# Redesigning a minibinder for a bacterial methylated-DNA--protein-cysteine methyltransferase

Target sequence: MSKHRKTKKDNTKHRVMQAISEIPFGKTISYSQLAKNIGEKGKTRYIASFLKLNAYPIAIPCHRVIKKDGDYGNYALGKELKKYLIEWEKKLIKP

Starting binder sequence: MAAKSKKSGKSAKKKEELKKLKLIRKILEKQEKIAEKRYEAALEDPDLPEDYKEWYKKFHKKVQKRFKHLKSQLKQSLEEIESD

Predicted complex (target, then binder):
Amino acid sequence: MSKHRKTKKDNTKHRVMQAISEIPFGKTISYSQLAKNIGEKGKTRYIASFLKLNAYPIAIPCHRVIKKDGDYGNYALGKELKKYLIEWEKKLIKP
Amino acid sequence: MAAKSKKSGKSAKKKEELKKLKLIRKILEKQEKIAEKRYEAALEDPDLPEDYKEWYKKFHKKVQKRFKHLKSQLKQSLEEIESD
């Protein structure tokens, strides 16, 4: 009688975190591509707002989401650390 | 003195990288402790539904795996910087 699982909008948060978790180590995607990947094309600001809800900003790799023009954008642990994390990961996947 | 020597700049850059890697390690260790405490509290909370606890177990396993992997990568990077 009740598969009453808080189904409302919590789904979007989980879909965002899952999509972020699928970005490979050493790679980045844009905020607009993130929104597109979860079927929310055109809602980039809305989808990006969920990144603030990330409880583990390095382990769930929201630092791998950057602006389309290559600007790193904001980050929970600061822009300087975001830039370093991205560059550190890229260095580690080079042959 | 108008410009820094190349050796001085290179040494300062290495020092700065070590500082950032150690900071990242410290942040991860703190987050890992918080995640463990939240997980234990959730499992022991009698007011939380059983299906939520099952979801949390799966979520927590994924998070533990990422902490382990990241700590391993940080350890390797720190060792490489110190291996001259």
């Amino acid at each position: 009688m009740s598969k009453h699982r808080k189904t409302k909008k919590d789904n979007t948060k989980h879909r965002v975190m899952q999509a972020i978790s699928e970005i490979p180590f050493g790679k980045t995607i844009s905020y607009s591509q993130l929104a597109k990947n979860i079927g929310e094309k055109g809602k980039t600001r809305y989808i990006a707002s969920f990144l603030k809800l990330n409880a583990y900003p390095i382990a769930i790799p929201c630092h791998r989401v950057i602006k389309k023009d290559g600007d790193y954008g904001n980050y929970a642990l600061g822009k300087e650390l975001k830039k370093y994390l991205i560059e550190w990961e890229k260095k580690l996947i080079k042959p | 003195m108008a410009a820094k020597s190349k050796k001085s700049g290179k040494s300062a850059k290495k020092k700065e990288e070590l500082k950032k890697l150690k900071l990242i390690r410290k942040i991860l260790e703190k987050q890992e402790k918080i995640a463990e405490k939240r997980y234990e509290a959730a499992l022991e909370d009698p007011d939380l539904p059983e299906d939520y606890k099952e979801w949390y177990k799966k979520f927590h396993k994924k998070v533990q795996k990422r902490f382990k992997h990241l700590k391993s990568q940080l350890k390797q990077s720190l060792e490489e910087i110190e291996s001259d």

Every structure and binding outcome described here is computed, not measured.

## Round 1: E17Q

If E17Q is built into this binder, the target is predicted to find it much the same partner. In the binder's first helix, E17 lies against target Y84, hydrogen-bonds to it and forms a salt bridge with target K91. Glutamine only grazes Y84, while binder Q73 picks up target F25. The salt bridge appears dispensable, and the starting design stays.

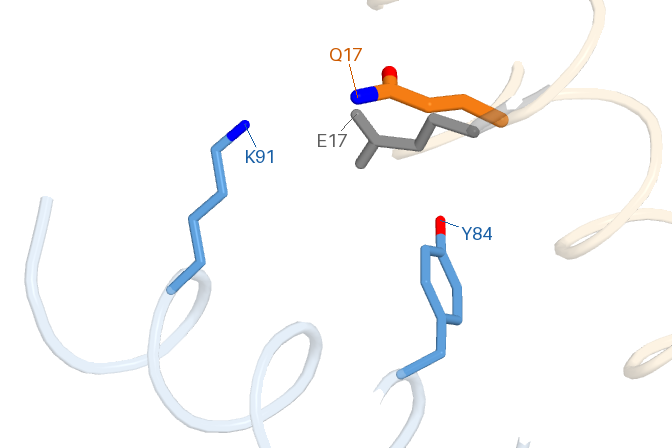
E17Q beside target Y84 and K91, with the old side chain gray, the new one orange and target residues blue. In every panel, a dashed line is a polar contact in that particular model; a bond that most other predictions lack is treated as absent in the text.

## Round 2: V63Y

Entry for V63Y: predicted binding is essentially unchanged. V63, in the second helix, has no lasting target contact, whereas tyrosine reaches target Y56, A59 and I60. Binder L28 and Q31 gain contacts with target A59, but binder L70 trades target I58 and A59 for F25. Gains and losses may cancel, and the swap is dropped.

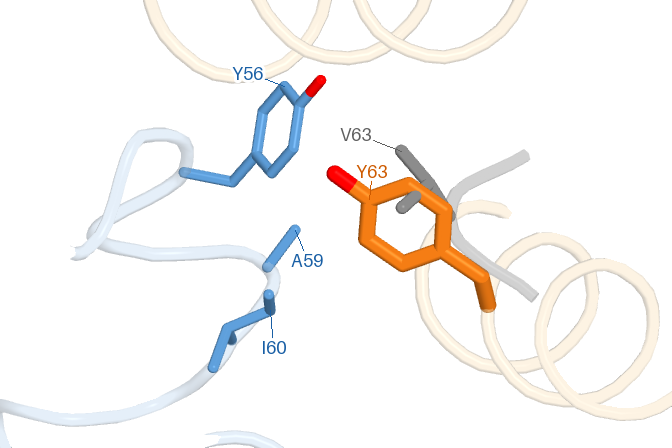
V63Y with target Y56, A59 and I60.

## Round 3: L21F

Computed binding strength for the L21F variant is far lower than for the best design so far. Both side chains sit against target Y84 and W88 from the first helix, so the contacts do not explain the drop. Perhaps the rigid ring fits poorly in a space that suits leucine. L21 stays.

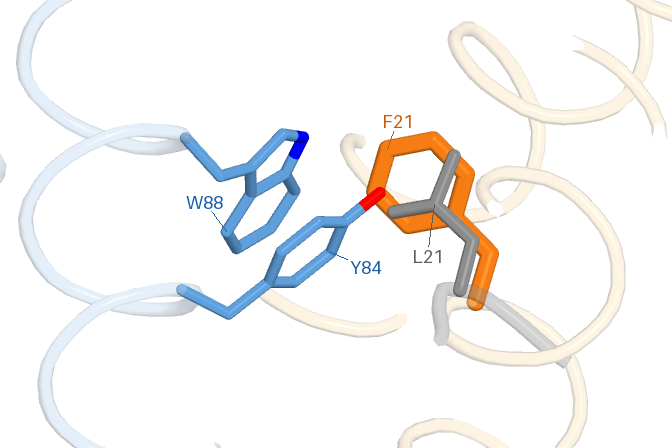
L21F with target Y84 and W88.

## Round 4: E17L

Change: E17L. Predicted hold on the target: looser. Leucine keeps the contact with target Y84 but loses the hydrogen bond and the salt bridge to target K91. Glutamine loses those bonds without penalty, so the likelier problem is a hydrophobic side chain in a polar spot. E17 stays.

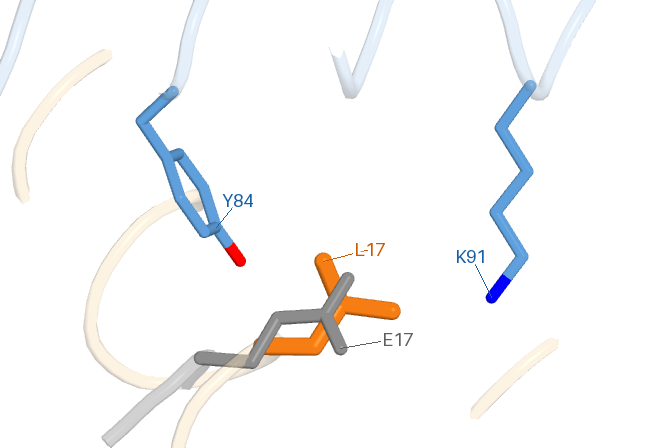
E17L with target Y84 and K91.

## Round 5: S77D

Logged S77D. Predicted affinity: worsened. Serine and aspartate both hydrogen-bond to target W88 from the second helix, leaving the loss unexplained by contacts. A charge may be costly to shield from water here, and aspartate is also a poor helix former. S77 stays.

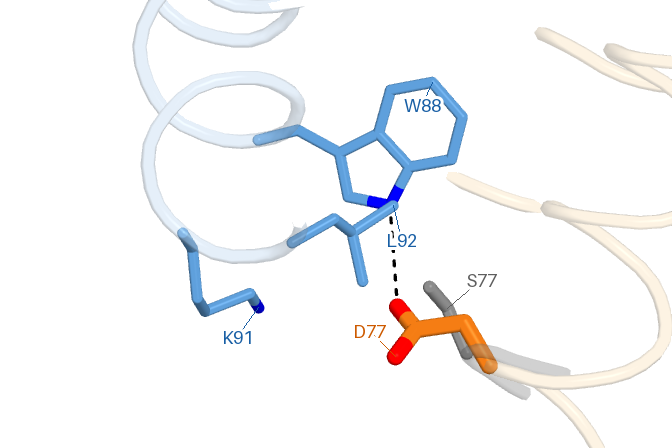
S77D with target W88, K91 and L92.

## Round 6: E16Y

With E16Y built in, the target is expected to find the binder a tighter partner. E16, in the first helix, makes no persistent contact. Tyrosine lays its ring against target Y84 and hydrogen-bonds to target E80, while binder L70 gains target F25. The swap probably helps by extending the interface, and it may also remove repulsion between the glutamates. This becomes the best design so far.

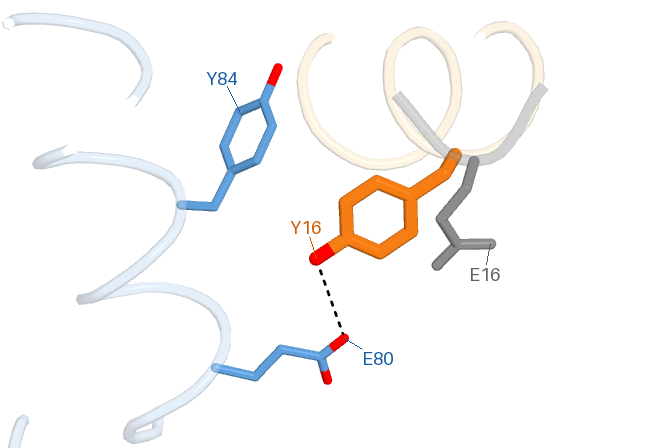
E16Y with target E80 and Y84.

## Round 7: R38K, F67Y, L74F and S77Q

Entry for R38K, F67Y, L74F and S77Q: modelled binding deteriorates sharply. Like the arginine before it, binder K38 only skims the target. Y67 keeps target A59 and adds a hydrogen bond to the backbone of target P57. F74 still meets target W88, but Q77 gives up serine's hydrogen bond to it and rests against target L92.

The binder settles differently, and its first helix loses contacts with target I58, L77 and Y84. Extra bulk near W88 could be responsible, though no swap is isolated. None is kept.

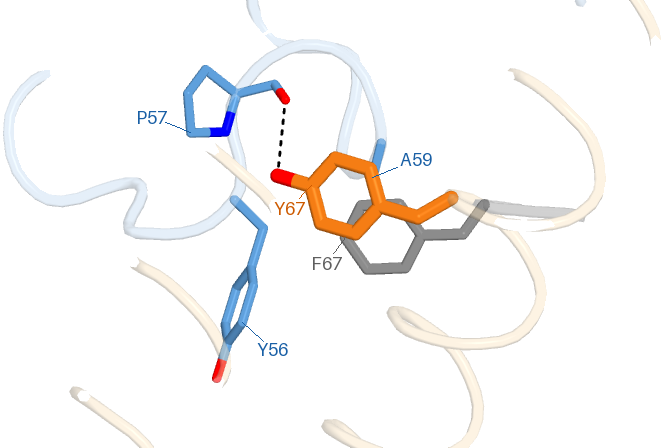
F67Y with target Y56, P57 and A59.

## Round 8: I34V

Predicted binding strength for the I34V variant is about level with the best design so far. Either side chain only brushes target Y56 from the first helix, so removing a methyl group probably costs little. I34 stays.

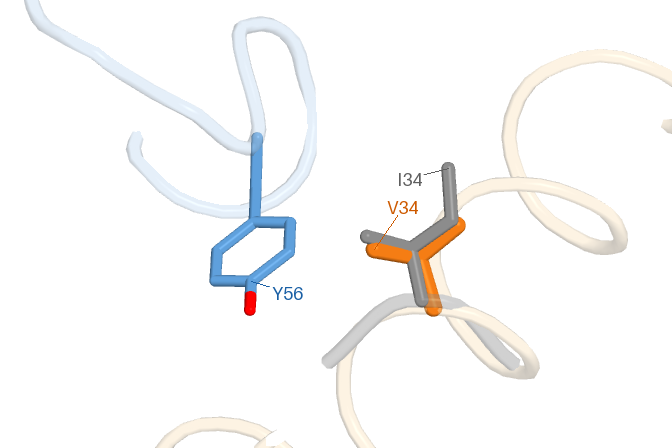
I34V with target Y56.

## Round 9: K20M, P49A, F67Y and L74V

Change: K20M, P49A, F67Y and L74V. Predicted hold on the target: tighter. In the first helix, M20 gives up lysine's salt bridge to target E80 but lies along target E80, L81 and Y84, adding the leucine to its partners. A49, in the binder's loop, grazes target K3. Y67 keeps target A59, reaches target Y56 and hydrogen-bonds to the backbone of target P57. The smaller V74 still touches target W88.

Binder R38 also gains a hydrogen bond to the backbone of target A55, while a few contacts elsewhere lapse. Better hydrophobic coverage and backbone bonding are plausible causes, but credit cannot be divided, and F67Y also belongs to the losing set in round 7. All four swaps carry forward in the new best design so far.

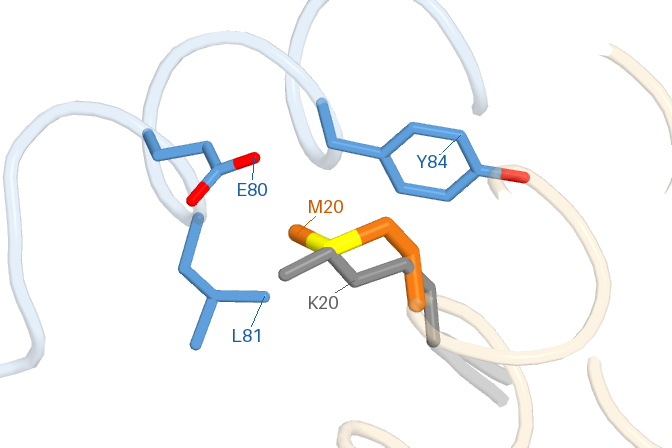
K20M with target E80, L81 and Y84.

## Round 10: E17L, L23H, D47S and Y56I

Logged E17L, L23H, D47S and Y56I. Computed affinity: much worsened. L17 touches target K91 without a salt bridge. H23 meets target Y84, where leucine only skimmed target L81, and loop position 47 stays clear of the target. Isoleucine loses the hydrogen bond between binder Y56 and target Y56. Binder Y16 and M20 both let go of target E80.

E17L is unfavorable alone in round 4 and may contribute again, but the blame is unresolved. The set is dropped.

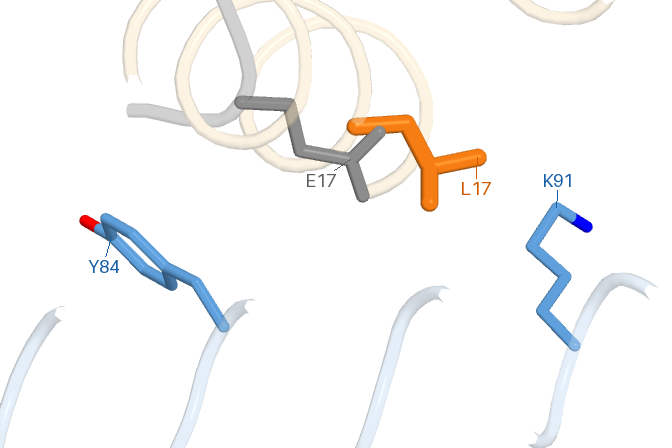
E17L with target Y84 and K91.

## Round 11: E17D

If E17D is introduced, the target is predicted to find the binder an equivalent partner. The shorter aspartate loses the salt bridge to target K91 but touches and hydrogen-bonds to target Y84. Together with glutamine and leucine, this suggests that polarity matters more here than any particular bond. E17 stays.

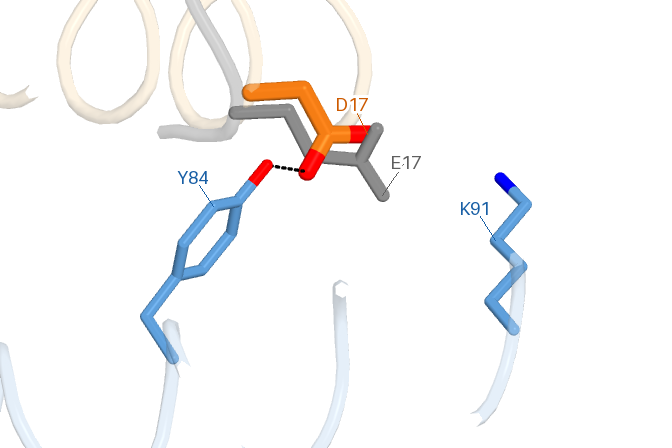
E17D with target Y84 and K91.

## Round 12: K14I

Entry for K14I: computed binding persists about unchanged. Neither side chain at this first-helix position engages the target consistently, so the added hydrophobic surface seems to have nothing to cover. K14 stays.

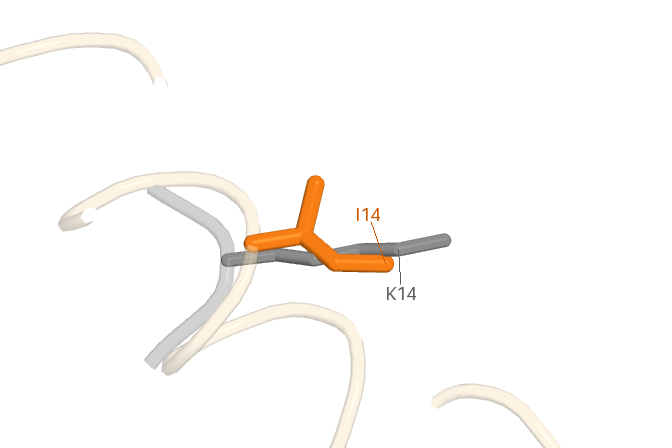
K14I, with no target residue close enough to draw.

## Round 13: E17D, L21M, R66F and L70M

Modelled binding strength for the variant with E17D, L21M, R66F and L70M is lower than for the best design so far. D17 behaves as in round 11. M21 keeps target W88 but loses target Y84. In the second helix, F66 still touches target A59 but cannot make arginine's hydrogen bonds to the backbone of target S21 and A59. M70 extends beyond target I58 to F25 and W88.

Binder Y67 also loses its backbone bond, and binder K13 comes close to the like charge of target K91. The lost hydrogen bonds may outweigh the new packing. The set is dropped.

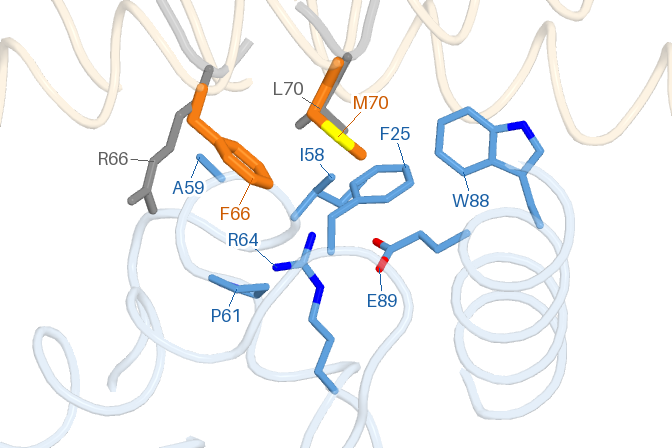
R66F and L70M with target F25, I58, A59, P61, R64, W88 and E89.

## Round 14: E17Q, L23V, Y56F and V74P

Change: E17Q, L23V, Y56F and V74P. Predicted hold on the target: far looser. Q17 replaces the salt bridge with a backbone hydrogen bond to target Y84, and V23 falls out of contact. Binder F56 lacks the hydroxyl that bonded to target Y56. P74 still touches target W88, but binder R66 loses its bonds to the target backbone.

Proline disrupts helices, making V74P a natural suspect, although it is not tested alone. Nothing carries forward.

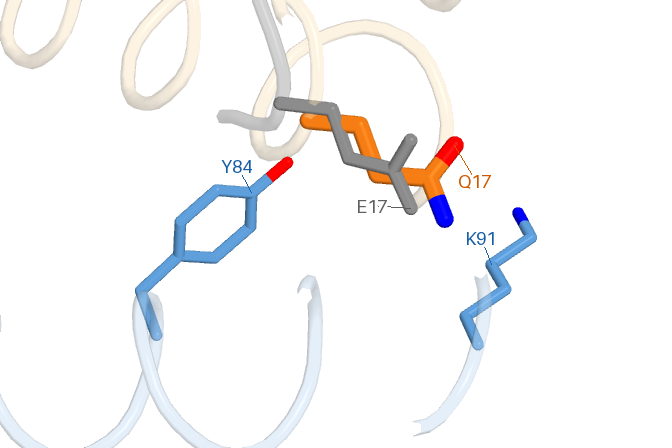
E17Q with target Y84 and K91.

## Round 15: V63I

Logged V63I. Predicted affinity: maintained. V63 now touches target Y56, and isoleucine additionally reaches target I60. As with tyrosine in round 2, more contact here brings no clear benefit. V63 stays.

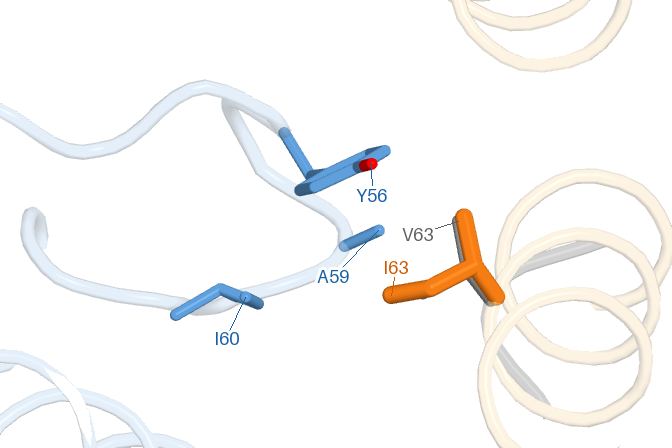
V63I with target Y56, A59 and I60.

## Round 16: Q31Y

With Q31Y in place, the target is expected to find the binder much the same partner. Glutamine and tyrosine both rest against target P57 from the first helix, and the ring finds no further partner, which may explain the tie. Q31 stays.

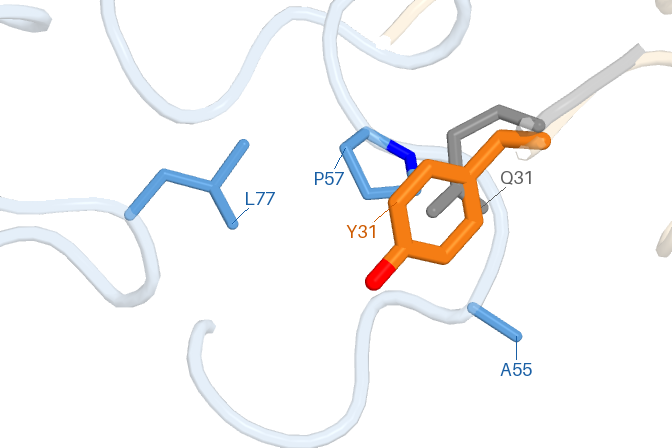
Q31Y with target A55, P57 and L77.

## Round 17: L28Q, Q31A, Y52I and R66H

Entry for L28Q, Q31A, Y52I and R66H: predicted binding deteriorates greatly. In the first helix, polar Q28 retains little of leucine's contact with target I58, while A31 still meets target P57. I52 newly reaches target H14, and H66 preserves arginine's bonds to the backbone of target S21 and A59.

Binder R38, Y56 and Y67 all lose their hydrogen bonds to the target. A weakened hydrophobic contact at I58 might unsettle this whole region, but the swaps cannot be separated. All are dropped.

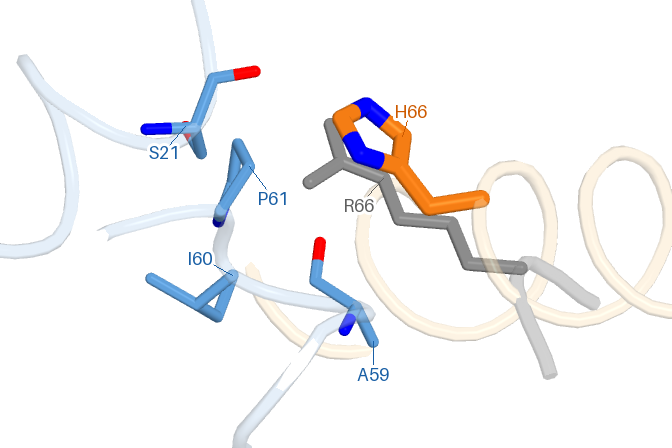
R66H with target S21, A59, I60 and P61.

## Round 18: M20I, I24L, V63I and L70Y

Computed binding strength for the variant with M20I, I24L, V63I and L70Y is roughly level with the best design so far. I20 keeps methionine's partners. L24 retains target L85 but trades target L81 and Y84 for W88, and I63 adds target A59 and I60. Y70 spreads from target I58 to F25, W88 and E89, hydrogen-bonding to target R64 and E89.

Meanwhile, binder Y16 loses target Y84 and binder I27 loses target L77. Gains on the second helix may be offset on the first, and the set is not kept.

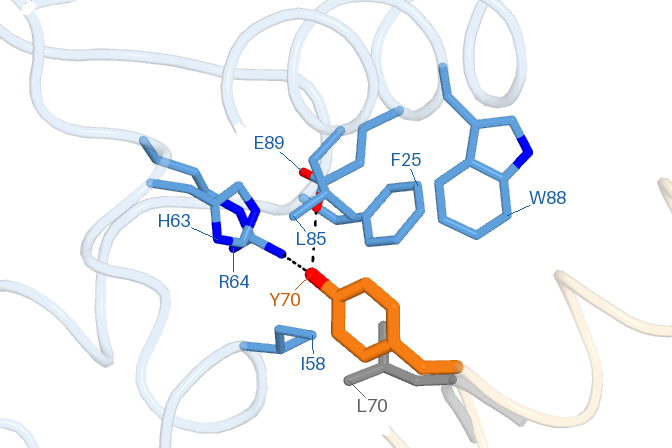
L70Y with target F25, I58, R64, W88 and E89.

## The final design

The overall best comes from round 9 and carries E16Y, K20M, P49A, F67Y and L74V. It is predicted to bind far better than the starting design, with a confidently modelled interface.

Final sequence: MAAKSKKSGKSAKKKYELKMLKLIRKILEKQEKIAEKRYEAALEDPDLAEDYKEWYKKFHKKVQKRYKHLKSQVKQSLEEIESD

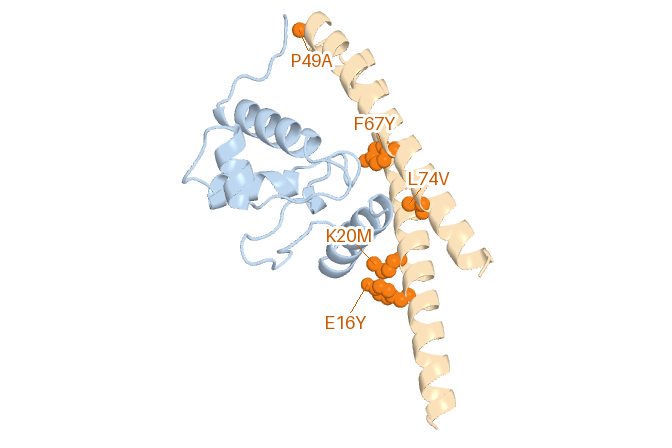
The whole final complex, with the target pale blue, the binder pale orange and side chains that differ from the start as orange spheres.

## What this target wants from a binder

The predictions favor hydrophobic coverage of the target helix bearing L81, Y84, L85 and W88, supplied by binder M20, L21, I24 and V74. At its edge they favor tyrosine at binder position 16, bonding to target E80, the only gain traced to a single swap. Binder position 17 does best with a polar side chain, 21 with leucine over phenylalanine, and 77 with serine over aspartate.

Along the target loop from A55 to I60, the favored design sets hydrophobic L28, F59 and L70 against the target's isoleucines. Binder R38, R66 and Y67 donate hydrogen bonds to the target backbone, and binder Y56 bonds to target Y56. Support for these comes from the modelled contacts and grouped swaps, so their individual importance is uncertain.

The predictions argue against E17L, L21F and S77D and, more tentatively, against proline in the second helix, a polar residue at 28 or removal of those hydrogen-bond donors. Binder positions 14, 31, 34 and 63 tolerate the single swaps tried without predicted gain, so additional contact alone is no reason to expect tighter binding.